# Fitting a minibinder to a RepL domain protein

How can a small helical protein fit a surface where positive charges, greasy side chains and exposed backbone lie side by side? That is the problem posed by this site on a plasmid replication protein RepL domain-containing protein from unclassified Candidatus Bathyarchaeota. All structures and outcomes here are computed, with no experiment behind them.

Target sequence: MKVLVRRSGREAQRIIRDIAVLIRNTTWKCGRMERLVVNYLQRQLQRCGRAQTPVKDMLQYFKLSGKQKSEFFEAIKRLEKRHIIKIKEF

Starting binder, 91 residues: DEEVLRLLEELVRRARSKGLKEQYEYSSRAYNIIKEGVTRENAERALNVLESFVKEYPDFYAEAVESGEGIEPYMALNKAMNSIENFLESQ

The two are predicted to dock like this:
């Protein structure tokens, strides 16, 4: 599990530096964590005029730890697969 | 019901006026499905058509959102898809 954690940690660390961009403002067939991410990005659109934010800002805002952090990154992957968000390199 | 048709018609009109051929083709297909009746079956079919457009042209959405250019066709597509999703949720 150390190897799995290291791979997960490296992917998570890379994603933390990346920018999440909301592509589609929808929560259709989304789980709880996915809805939190979409709603956060929607608020960024209203606040800043662009629906994007560093992934680390969401982590800090939601104060996620342990299993919740893993659930967050899995939600990011699912949203990206559905083209609801895009992860772009900083 | 009426909102779904109105937003799909607007989507088709904007796609045509902007010369967005692929968006026009997919949105016209979705509109023609919904025109036959705003039913759960037709709404699911229309949403699948529009989701196929998003799947096949994922950069269209991303580039419009990131650059701010071409935002009107993107917003029309999003509004139409959301109206269909809202209809399905109410069923």
């Amino acid at each position: 599990m150390k190897v799995l954690v290291r791979r997960s940690g490296r992917e998570a660390q890379r994603i933390i530096r990346d920018i999440a961009v909301l592509i589609r403002n929808t929560t259709w067939k989304c789980g709880r964590m996915e809805r939190l991410v979409v709603n956060y990005l929607q608020r960024q659109l209203q606040r800043c005029g662009r629906a994007q934010t560093p992934v680390k800002d969401m982590l800090q805002y939601f104060k996620l730890s342990g299993k919740q952090k893993s659930e967050f990154f899995e939600a990011i992957k699912r949203l990206e697969k559905r083209h609801i968000i895009k992860i772009k390199e900083f | 019901d009426e909102e779904v048709l109105r937003l799909l018609e607007e989507l088709v009109r904007r796609a045509r006026s902007k010369g967005l051929k692929e968006q026009y083709e997919y949105s016209s297909r979705a509109y023609n499905i919904i025109k036959e009746g705003v039913t759960r079956e037709n709404a699911e079919r229309a949403l699948n058509v529009l989701e196929s457009f998003v799947k096949e042209y994922p950069d269209f959405y991303a580039e419009a959102v990131e650059s701010g250019e071409g935002i009107e066709p993107y917003m029309a597509l999003n509004k139409a898809m959301n109206s269909i999703e809202n209809f399905l949720e109410s069923q």

## Polar contacts on binder helices 3 and 4

Are E66D and E85K together a help, a hindrance or neither for predicted binding?

Result: A major hindrance. The candidate has no reliable bound model. Beforehand, binder E66 pairs with target K86, while binder E85 forms a salt bridge with target R24, hydrogen-bonds to T26 and rests against W28. Lysine plausibly repels that arginine, but neither edit is tested alone.

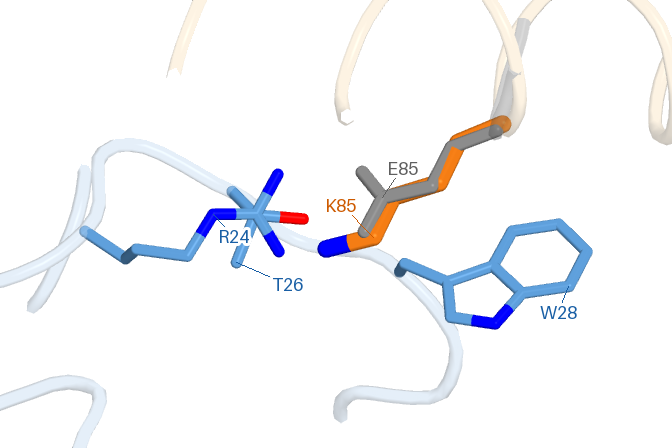
E85K overlaid on the earlier pose, with the old side chain gray, the new orange, and target R24, T26 and W28 blue. Only one of the repeated predictions is pictured each time, with dashes for its possible hydrogen bonds; the text goes by what most predictions agree on, which may be fewer bonds.

How do E66W and N78Y affect the computed favorability of binding?

Result: It drops sharply, and the binder's placement becomes uncertain. Bulky rings replace an acid paired with target K86 and an amide hydrogen-bonded to target R24. Either might crowd its polar surroundings.

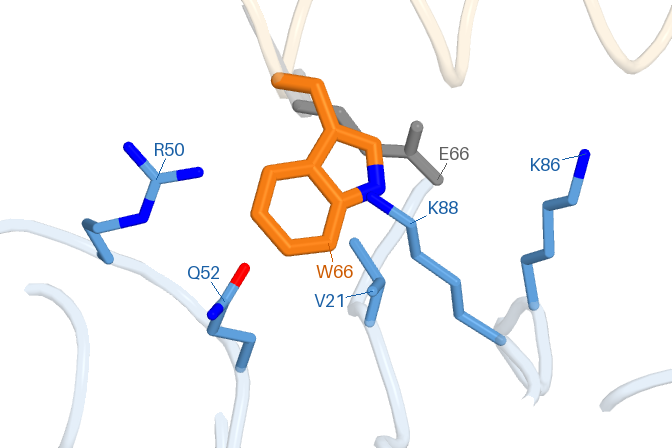
E66W with target V21, R50, Q52, K86 and K88.

Would dropping the candidate with V54I and N78D mean missing a better predicted binder?

Result: Yes, it is better, and both edits carry forward. Binder V54 only grazes target H83, whereas isoleucine packs against H83 and R24. Binder D78 turns a hydrogen bond with target R24 into a salt bridge and hydrogen-bonds to the N25 backbone. Fuller packing and complementary charge may both contribute.

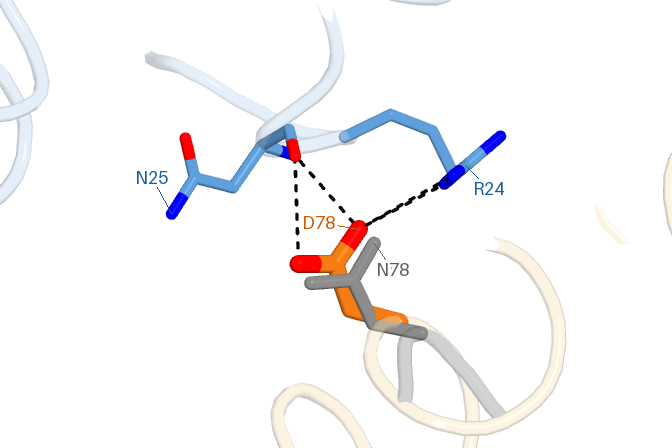
N78D with target R24 and N25.

## Helix 3 and its neighbors

Do K55E, Y61I and V65Y reduce predicted affinity?

Result: No, they raise it, and all three stay. Binder position 55 still meets target H83, and binder I61 packs against target I23, which the tyrosine hardly reaches. Binder position 65 trades target V21 for L45 and A51, adding a hydrogen bond between its backbone and that of A51. This new fit seemingly outweighs contacts lost by binder I54 and E66.

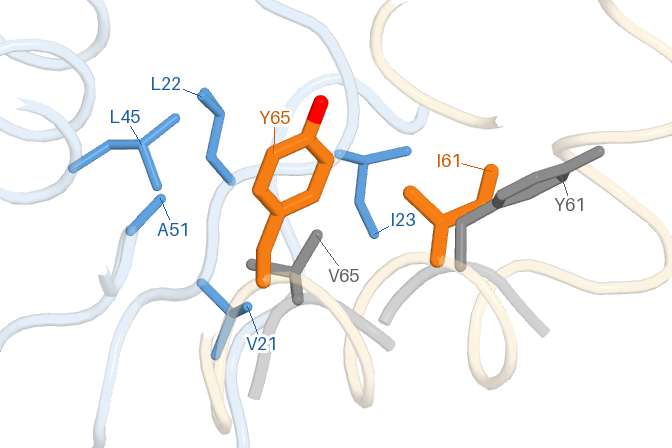
V65Y and Y61I with target V21, L22, I23, L45 and A51.

What is the verdict on E66I and I71G for modelled binding?

Result: A large hindrance. Binder position 66 loses its salt bridge, now with target K88, though it gains contacts with V21 and R50. Binder position 71 loses a faint touch on target L45, and binder Y65 loses its backbone bond to target A51. Glycine may also loosen helix 4.

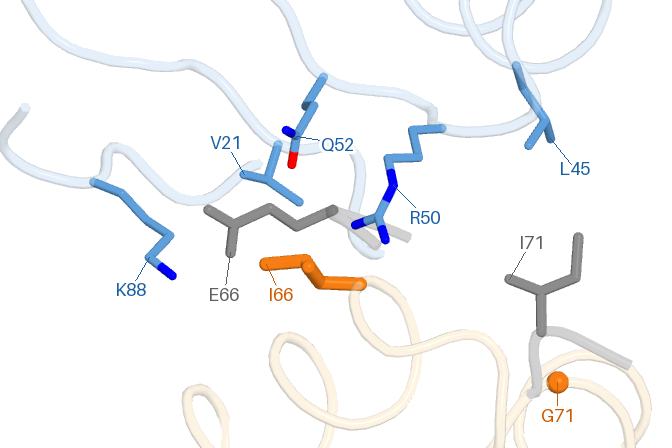
E66I and I71G with target V21, L45, R50, Q52 and K88.

What happens to predicted binding strength with I54W, Y65I and M81W?

Result: It falls steeply, leaving no dependable pose. In the best design so far, binder I54 and M81 both lie against target R24, where two tryptophans may not fit. The candidate also gives up the ring that meets target L45 and A51.

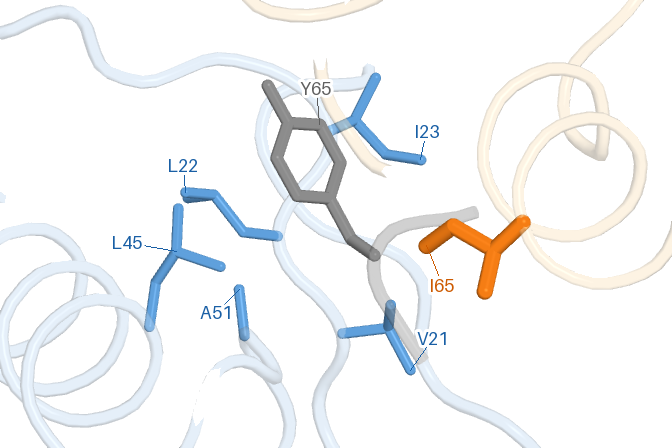
Y65I overlaid on the earlier pose, with target V21, L22, I23, L45 and A51.

## Along the target's arginine-bearing loop

Would passing over D78G with L88K sacrifice a better predicted binder?

Result: No, it is far worse and finds no convincing placement. Glycine removes the binder side chain that engages target R24 and N25, and may weaken helix 4. Lysine puts a charge where binder L88 covers target W28. Either could be responsible.

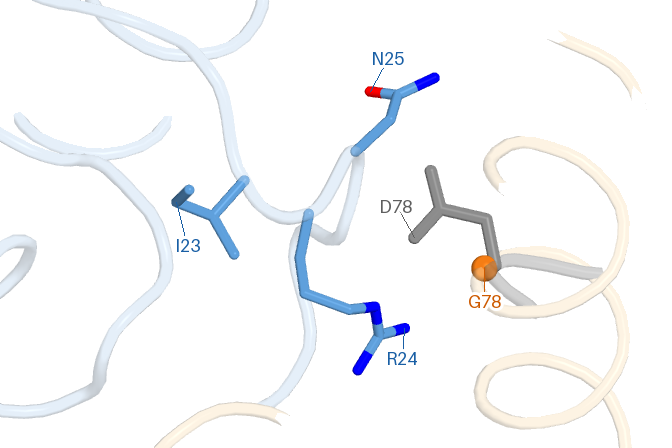
D78G overlaid on the earlier pose, with target I23, R24 and N25.

Does I61V lower the expected affinity?

Result: Yes, greatly. The binder's valine, one carbon smaller, still contacts target I23, and binder Y65 now touches that residue too. The contacts do not explain so large a loss.

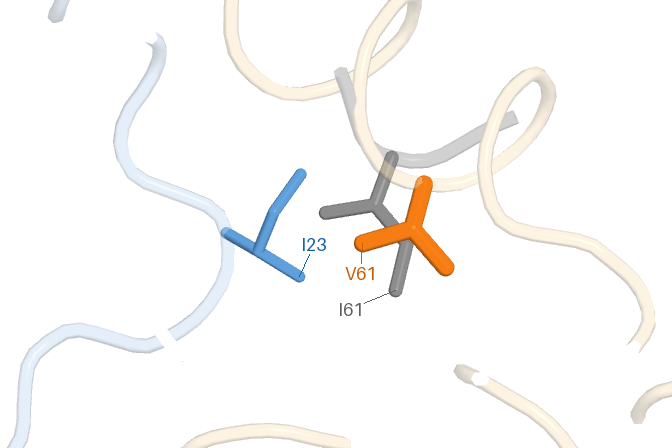
I61V with target I23.

Do I61A, S67N and E85A help or hinder predicted binding?

Result: They hinder it severely, and no trustworthy complex emerges. The alanines cut back binder side chains that meet target I23, R24, T26 and W28. That probably matters more than replacing binder S67, which only skims target R50.

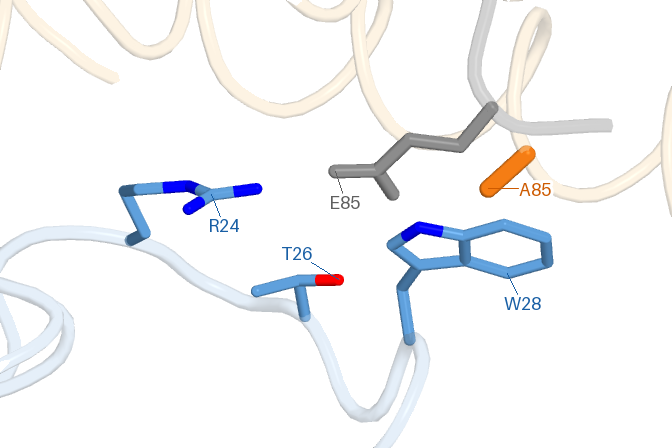
E85A with target R24, T26 and W28.

How does A62W change the computed favorability of binding?

Result: It goes down. Binder A62 lightly brushes the target, while tryptophan presses on target V21, I23, K86 and K88. Binder I54 and Y74 gain contacts, but E55, I61 and Y65 lose packing, suggesting that the ring displaces its neighbors.

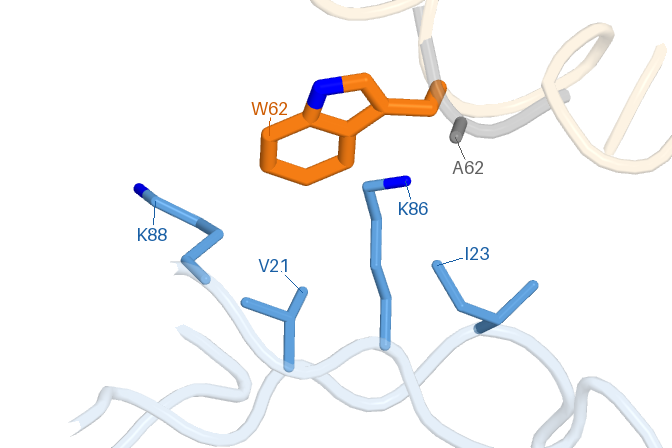
A62W with target V21, I23, K86 and K88, the old binder overlaid on the new pose.

Would leaving out E85M with E89W mean overlooking stronger predicted binding?

Result: No, it declines heavily, with no well-defined pose. Methionine cannot reproduce the salt bridge from binder E85 to target R24 and is a poor partner for T26. Tryptophan adds bulk where binder E89 scarcely meets target W28. The two effects cannot be separated.

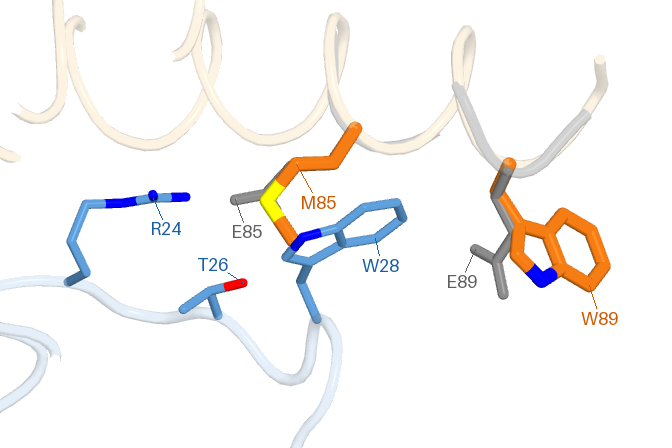
E85M and E89W overlaid on the earlier pose, with target R24, T26 and W28.

## The target's strands and adjoining loops

Does P58I weaken predicted affinity?

Result: No, it strengthens it, and the edit is kept. The binder's proline hardly reaches target I23, while isoleucine nestles against I23, H83 and K86. Binder E66 also gains contact with target Q52. Better hydrophobic filling is a likely reason, and removing proline may steady helix 3.

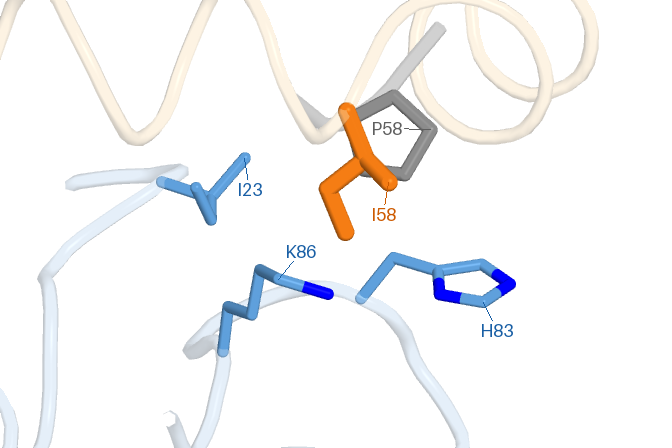
P58I with target I23, H83 and K86.

Are D59T, E66Q and D78S a help, a hindrance or neither for modelled binding?

Result: Neither, really, so the best design so far stands. The three binder positions lose salt bridges to target K86, K88 and R24, respectively. Binder Q66 adds hydrogen bonds to target Q52 and K88 and a backbone hydrogen bond with R50, which may compensate.

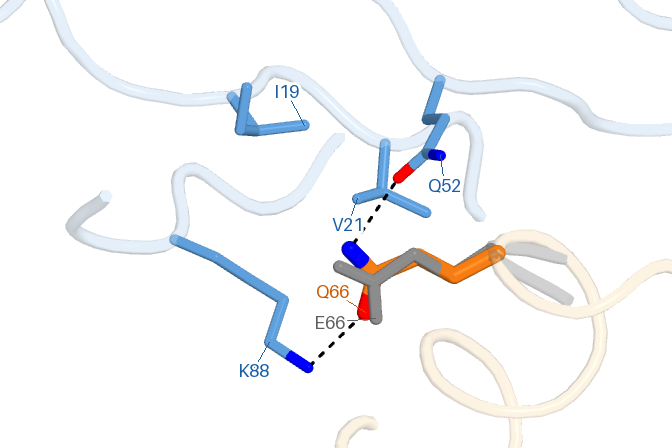
E66Q with target I19, V21, Q52 and K88.

With binder I58 in place, how does A62W affect predicted binding?

Result: It weakens again. Binder A62 already fits against target V21 and K86. Tryptophan adds target I23 and K88, but binder I58 loses target I23 and K86, and binder D59 loses its salt bridge. The ring appears to compete for occupied space.

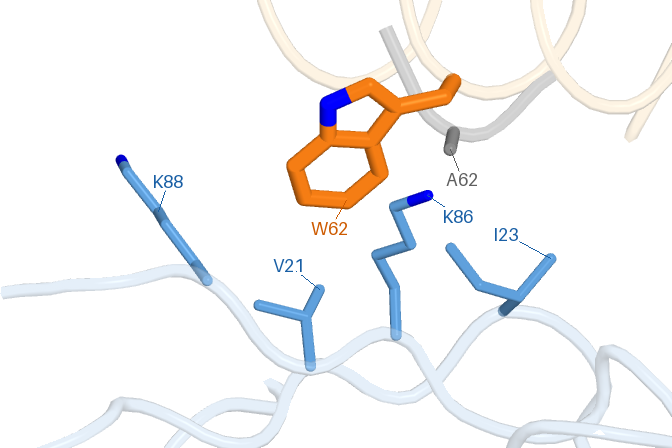
A62W with target V21, I23, K86 and K88, the old binder overlaid on the new pose.

Would discarding D78I with M81Y forfeit a better predicted binder?

Result: No, it fares much worse and lacks a credible bound arrangement. Isoleucine offers no polar group to target R24 or the N25 backbone, and tyrosine may be too rigid where binder M81 leans on that arginine.

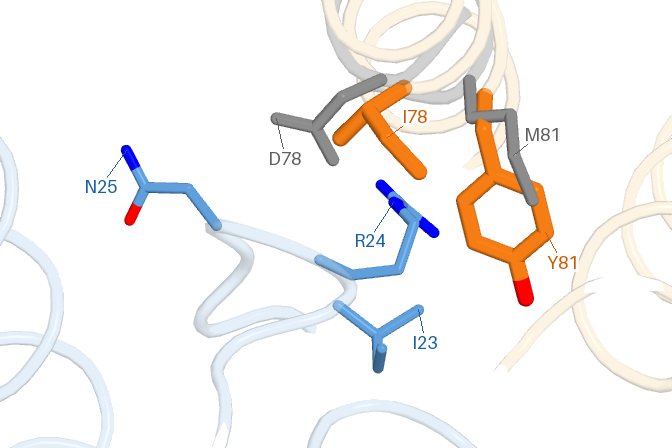
D78I and M81Y overlaid on the earlier pose, with target I23, R24 and N25.

Do E55D and I61E reduce computed affinity?

Result: Yes, by a wide margin. Binder D55 adds a hydrogen bond to target H83, but binder E61 keeps no lasting contact, and binder I58 and Y65 lose some of theirs. A charge facing the greasy target I23 is the likelier cause, though it is not isolated.

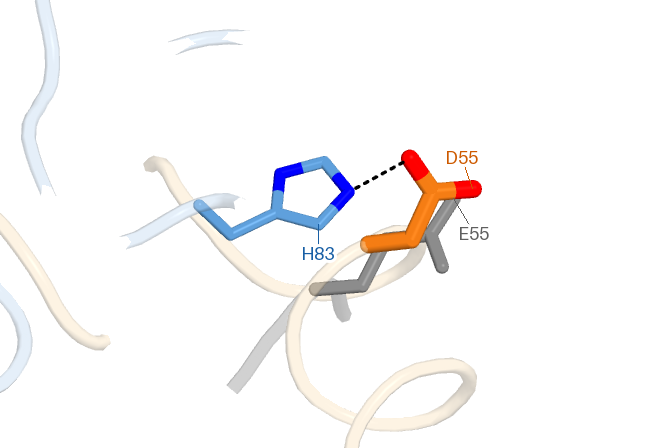
E55D with target H83.

## The whole interface

The best design overall carries V54I, K55E, P58I, Y61I, V65Y and N78D. Its interface is confidently modelled, and its predicted binding is far better than at the start.

Final sequence: DEEVLRLLEELVRRARSKGLKEQYEYSSRAYNIIKEGVTRENAERALNVLESFIEEYIDFIAEAYESGEGIEPYMALDKAMNSIENFLESQ

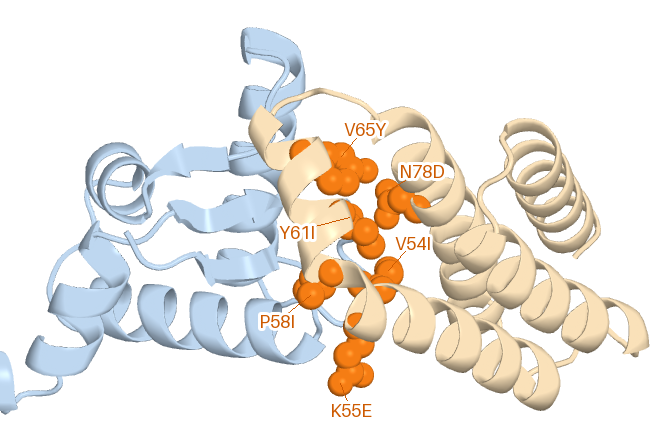
The final complex, with the target pale blue, the binder pale orange and side chains changed from the start as orange spheres.

What does this target want from a binder?

On binder helix 3, the predictions favor isoleucine at 58 and 61 against target I23, and a small residue at 62. Single edits support each choice. Binder I54 beside target R24, and binder Y65 against target L45 and A51, have support only in combination. Binder position 66 appears to suit glutamate or glutamine.

On helix 4, they favor polar binder residues D78, N82 and E85 around target R24, N25 and T26, with binder M81 against the arginine. Serine at 78 is tolerated alongside other edits, so that salt bridge is not always required. Binder L47 and L88 provide hydrophobic cover for target W28.

The predictions disfavor shortening binder I61 or placing tryptophan at 62. On the weaker evidence of combined edits, they also disfavor a charge at 61, replacing E85, aromatic rings at 81, and glycine or bulky hydrophobic residues at 78.